# Mutating a minibinder against a triacylglycerol lipase

The surface covered by the binder combines helices and loops of an Actinomycetes triacylglycerol lipase, presenting aliphatic and aromatic side chains alongside several threonines. None of the binders described here has been made or assayed, so all structures and effects on binding are predictions.

Target sequence: MFVAPSAHAATGRYVALGDSYSAGLGAGSYDSASGNCKRSSKSYPALWAAANAPSSFAFVACSGAKTGDVLNNQISAVNSSTELVSITIGGNDAGFAGIMTTCVLQSESTCLNAVAQARTFAENQLPGLLDQVYAAIRARAPSAHVVVLGYSRLYKIGGGCLFGIGDTKRKALNGAADTLDTVIAKRAADAGFTFGDVRPIFTGHEICSGSAWLHSTTWPIEESYHPNASGQSKGYLPVFNGLA

Starting minibinder: KLTKKELTQIALDKIMAAAKNYPGISQEKLDEVYKEMMDAIDKADLEDPGASDRVVEKMKEIIKKYTK

The binder has 68 residues and carries all the mutations; every residue numbered above 100 belongs to the target. Each mutant is built on the best design so far and compared with it. At first this is the starting design, which the calculation cannot place reliably on the lipase.

## D13L

What happens when leucine replaces an aspartate in binder helix 1?

D13L is predicted to improve binding greatly. The binder now adopts a defined position, with L13 grazing target V104, L105, F163 and T217. Since these contacts are light, the benefit may come largely from removing a charge that is costly to bury among nonpolar groups. D13L is carried forward.

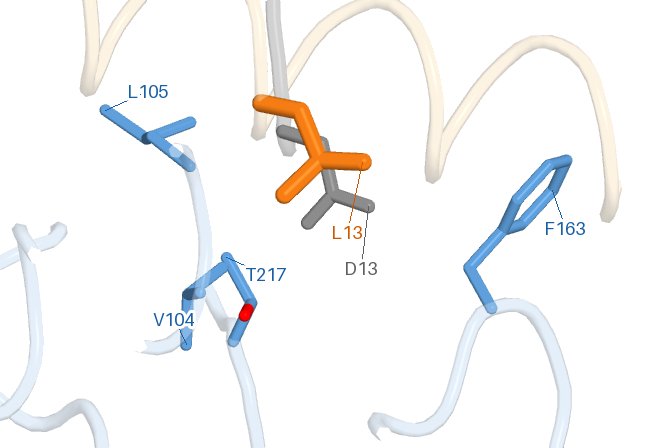
D13L, with the old side chain in gray, the new one in orange, and target V104, L105, F163 and T217 in blue. Only one of the repeated predictions is pictured each time, with dashes for its possible hydrogen bonds; the text counts only contacts that most of the models share.

## I15M

How does methionine compare with isoleucine at position 15 of helix 1?

The I15M mutant is a poorer predicted binder. Both residues rest against target W219, but binder Q9 loses its hydrogen bond to the backbone of target T217. The more flexible methionine may hold the helix less precisely. I15 stays.

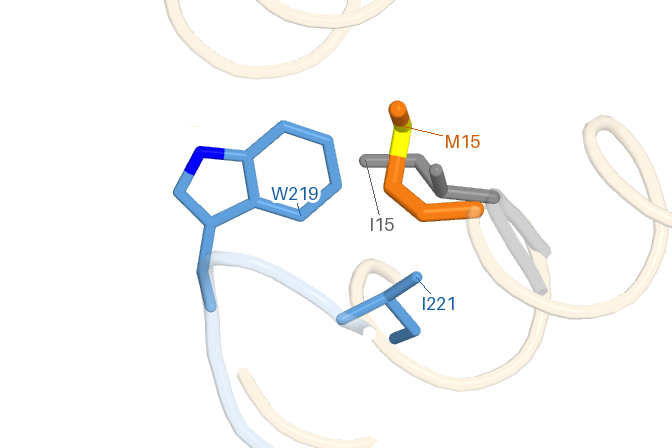
I15M beside target W219 and I221.

## L12Y

What does an aromatic ring do at position 12 of helix 1?

L12Y is predicted to weaken binding. Tyrosine meets target T217, T218 and W219, just as leucine does. Elsewhere, binder L13 settles against T217 while M16 loses its packing with V104, suggesting that the bulkier ring shifts the helix. L12 is retained.

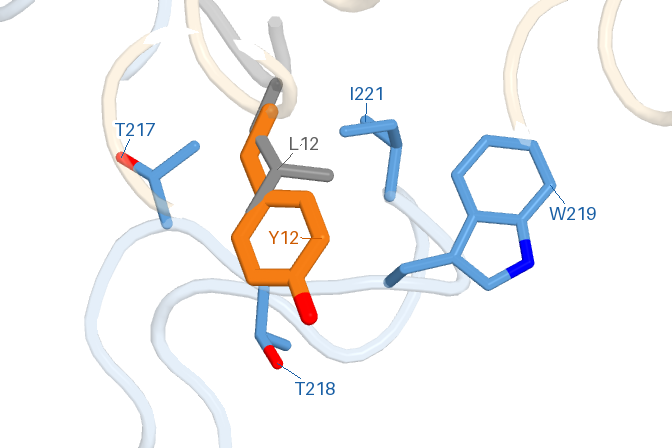
L12Y with target T217, T218, W219 and I221.

## M16L and K20A

What follows from shortening two side chains of helix 1?

Predicted binding is improved by M16L with K20A. M16 reaches target T101, V104, L105, I221 and Y225; leucine gives up T101 and Y225 but adds T217, against which binder L13 now also packs. K20 lies against T101, whereas alanine only skims it. A compact leucine may fit this nonpolar patch better, although the two effects are not separated here. Both mutations are kept.

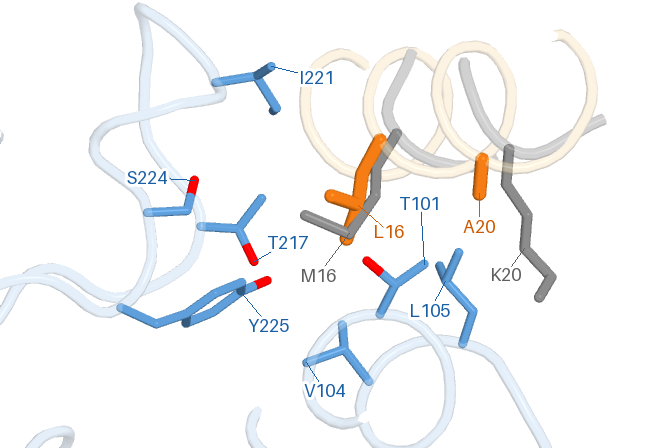
M16L and K20A among target residues including T101, V104, L105, T217, I221 and Y225.

## A18L, A19T, Y34H and V56I

How does the binder respond to mutations across all three helices?

Together, A18L, A19T, Y34H and V56I are predicted to strengthen binding. In helix 2, H34 preserves tyrosine's packing against target W219 and adds a hydrogen bond to it. In helix 1, T19 brushes I221, where alanine has no lasting contact. Positions 18 (helix 1) and 56 (helix 3) do not consistently touch the target before or after. No single mutation can be credited, and all four pass into the best design so far.

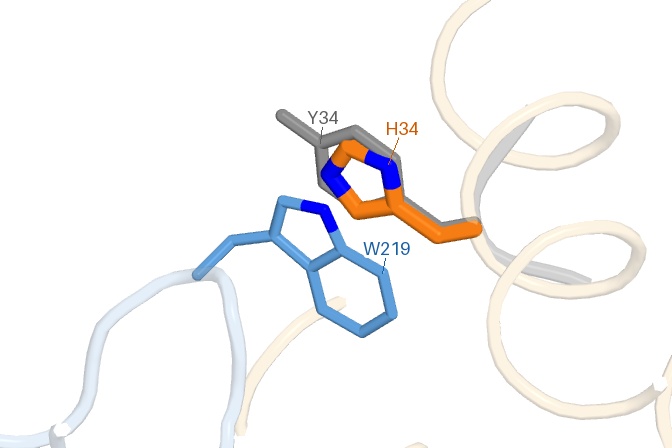
Y34H next to target W219.

## L16M

What if position 16 alone returns to methionine?

L16M is disfavored by the calculation. Methionine keeps leucine's contacts with target V104, L105, T217 and I221 and adds T101 and Y225, so touching more residues need not help. Leucine's branched shape may fit more snugly, or cost less flexibility on binding. L16 remains.

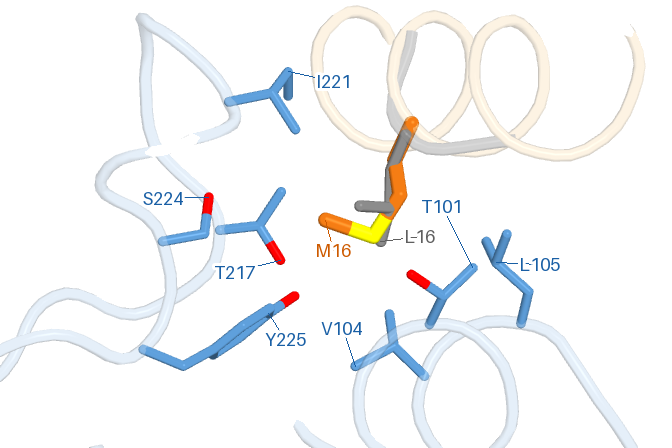
L16M with target V104, L105, T217, I221 and their neighbors.

## L16E and L30F

What is the effect of a glutamate in helix 1 paired with a phenylalanine in helix 2?

L16E with L30F is predicted to impair binding severely. Beforehand, L16 sits against target V104, L105, T217 and I221, and L30 just reaches W219; afterward, the binder has no reliable placement. Burying a carboxylate in a nonpolar patch is a likely cause, though the larger F30 could contribute. Neither is kept.

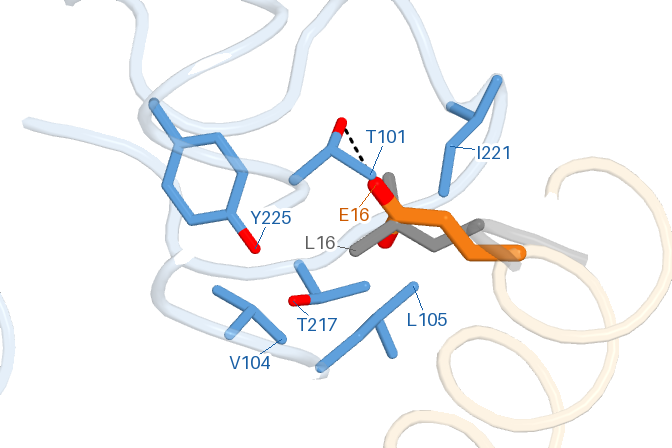
L16E with target T101, V104, L105, T217, I221 and Y225.

## L16M, D31A, H34Y and A51S

How does methionine at position 16 fare alongside mutations in helices 2 and 3?

Predicted binding is reduced by the combination of L16M, D31A, H34Y and A51S. M16 gains target T101 and Y225 but loses I221. Y34 stays against W219 without the hydrogen bond, and binder L30 now packs there too. Position 31 still only grazes W219, and position 51 still lacks a steady contact. L16M, unfavorable alone, may explain the result. The mutant is set aside.

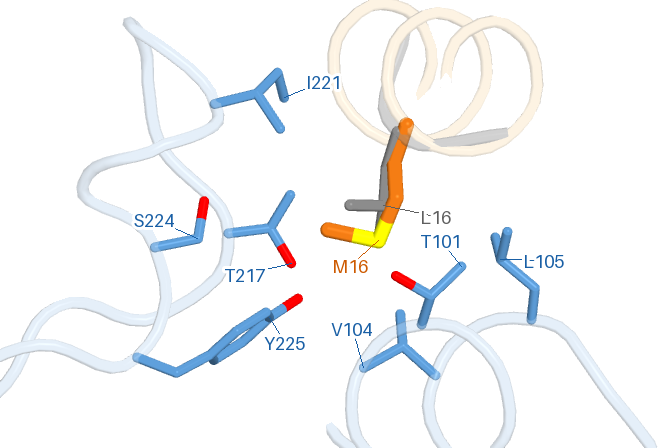
L16M facing target residues including T101, V104, L105, I221 and Y225.

## L16M and I56V

What happens when positions 16 and 56 both regain their starting residues?

L16M with I56V gives a poorer predicted binder. Methionine again adds target T101 and Y225, neither residue at 56 steadily touches the lipase, and binder H34 loses its hydrogen bond to W219. The outcome resembles that of L16M alone and says little about I56V. L16 and I56 stay.

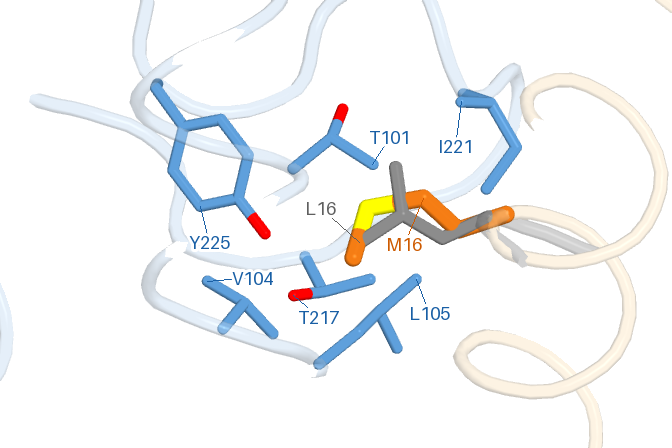
L16M near target T101, V104, L105, T217, I221 and Y225.

## I15L

Does it matter where the side chain at position 15 branches?

Predicted binding is essentially unchanged by I15L. Both isomers lie against target W219 and I221. Taken with I15M, this suggests that the site suits a branched aliphatic residue of either shape. The best design so far keeps I15.

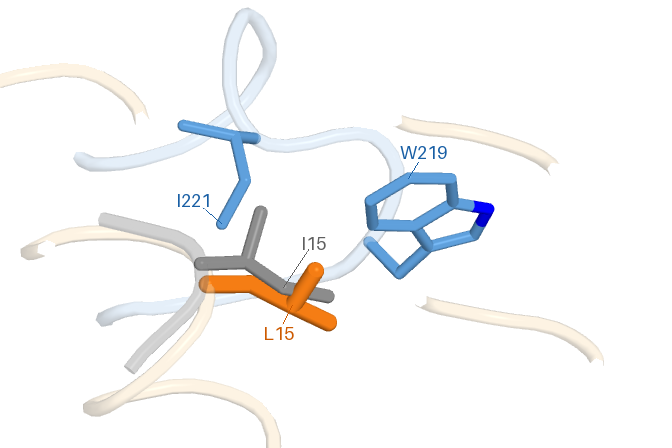
I15L alongside target W219 and I221.

## H34Y

What does restoring tyrosine at position 34 of helix 2 do by itself?

H34Y is neither favored nor disfavored by the calculation. The hydrogen bond to target W219 disappears while the packing persists. That bond therefore seems to add little, and the earlier gain involving Y34H may owe more to the accompanying mutations. H34 is retained.

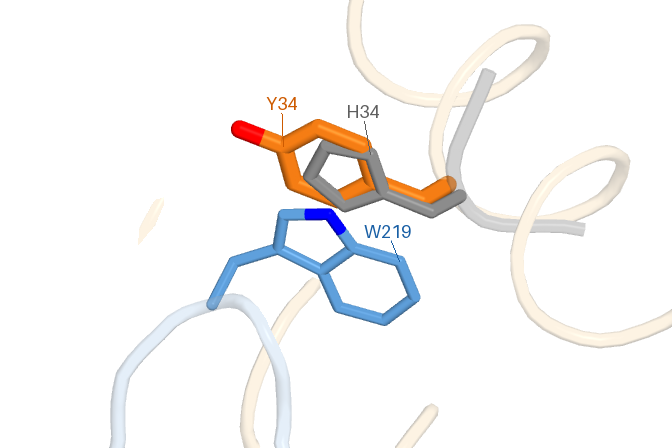
H34Y beside target W219.

## L13K and H34K

How do lysines in helices 1 and 2 affect the design?

L13K with H34K is predicted to weaken binding greatly. L13 by now packs against target F163 and T217, but K13 keeps only F163. K34 lies along W219 without histidine's hydrogen bond. Charged groups near these aromatic rings probably pay a price for shedding water, although the share of each lysine is unknown. Both are discarded.

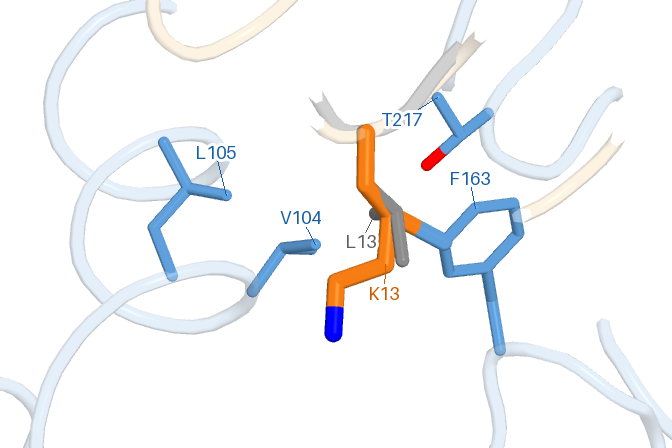
L13K with target V104, L105, F163 and T217.

## E6T and L30I

What comes of placing β-branched residues in helices 1 and 2?

With E6T and L30I, predicted binding stays about the same. E6 contacts target L162 and F163, while the shorter threonine reaches only F163. I30 packs against W219, which leucine merely brushes. The loss and gain may cancel, or both may be minor. Neither mutation is adopted.

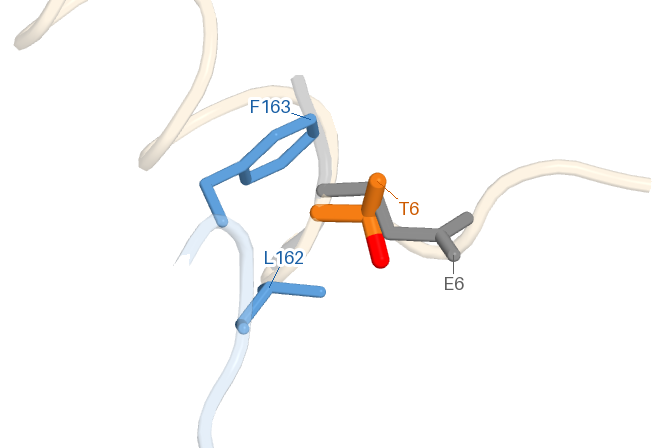
E6T near target L162 and F163.

## D31N and H34Y

What if helix 2 loses a negative charge as tyrosine returns?

D31N with H34Y leaves predicted binding roughly level. Asparagine, like aspartate, scarcely reaches target W219, and Y34 again packs there without a hydrogen bond. Since H34Y alone is neutral, the charge at position 31 appears unimportant. D31 and H34 remain.

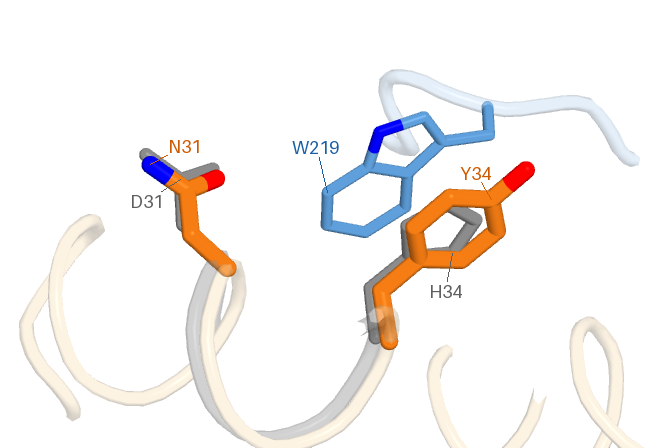
H34Y and D31N around target W219.

## H34L

How does an aliphatic side chain behave at position 34?

H34L is predicted to impair binding. Leucine still contacts target W219 but forms no hydrogen bond. Tyrosine lacks that bond too, without penalty, so the likelier loss is a flat ring to set against the tryptophan. H34 stays.

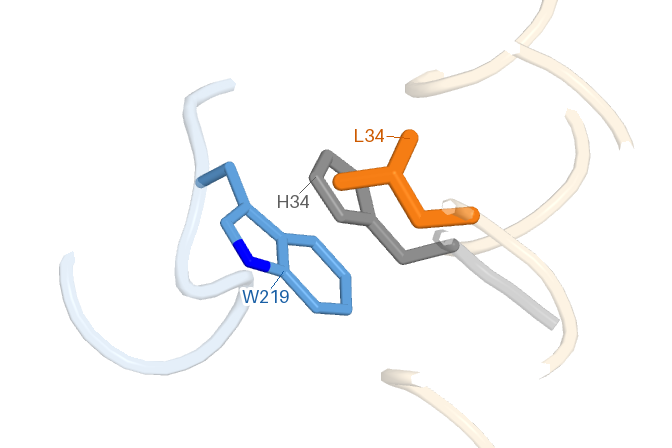
H34L next to target W219.

## E6M and H34F

What results from methionine in helix 1 and phenylalanine in helix 2?

The E6M and H34F mutant is a comparable predicted binder. M6 touches target L162 and F163 as glutamate does, and F34 packs against W219 without the hydrogen bond. This is consistent with a preference for a ring at position 34. Neither is carried forward.

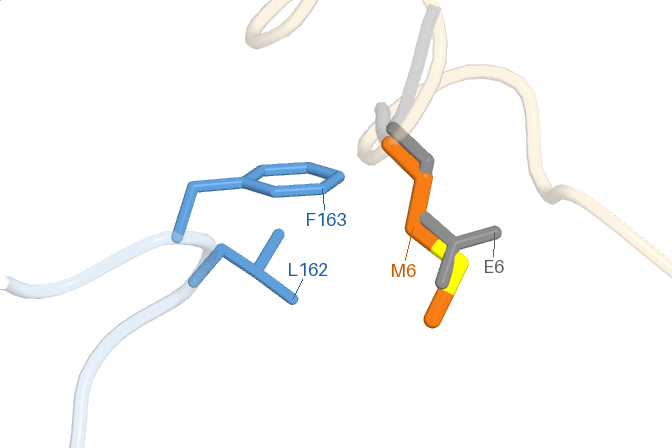
E6M beside target L162 and F163.

## I10W, I15Y, L16I and T19Y

What happens when helix 1 takes three aromatic residues and an isoleucine?

I10W, I15Y, L16I and T19Y together are strongly disfavored by the calculation. Before mutation, I10 meets target F163, I15 meets W219 and I221, L16 occupies the patch around V104, and T19 skims I221. The mutant cannot be placed with confidence. The large rings may crowd the interface, but no individual mutation can be blamed. All four are dropped.

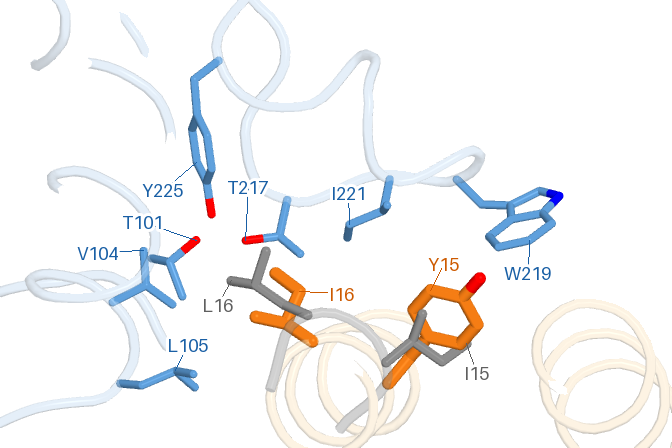
L16I and I15Y with target residues including V104, L105, T217, W219 and I221.

## The final design and the target's preferences

The best design overall carries D13L, M16L, A18L, A19T, K20A, Y34H and V56I. It is a far better predicted binder than the start, with a confidently modelled interface.

Final sequence: KLTKKELTQIALLKILALTANYPGISQEKLDEVHKEMMDAIDKADLEDPGASDRVIEKMKEIIKKYTK

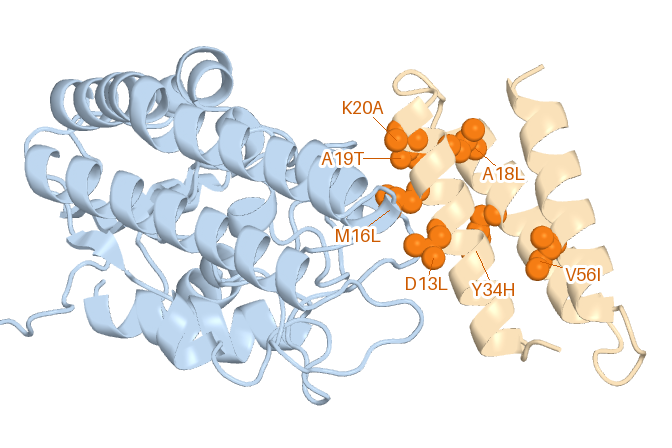
The final complex, with the target in pale blue, the binder in pale orange, and side chains that differ from the start as orange spheres.

Binder helix 1 carries most of the interface. K5, E6, Q9 and I10 cover the target loop at L162 and F163, and Q9 also hydrogen-bonds to the T217 backbone. L13 bridges F163 and T217, while L12 and I15 flank W219. L16 spans V104, L105, T217 and I221, with A17 against L105. Helix 2 contributes H34 at W219.

The predictions favor leucine at binder positions 12, 13 and 16, isoleucine or leucine at 15, and an aromatic ring at 34, whose hydrogen bond appears optional. Positions 6, 30 and 31 seem to tolerate some variation. The calculation disfavors aspartate at 13, methionine at 15 or 16, tyrosine at 12 and leucine at 34. Judging from combined mutations, it also argues against charges at 13, 16 or 34, and against loading helix 1 with large rings.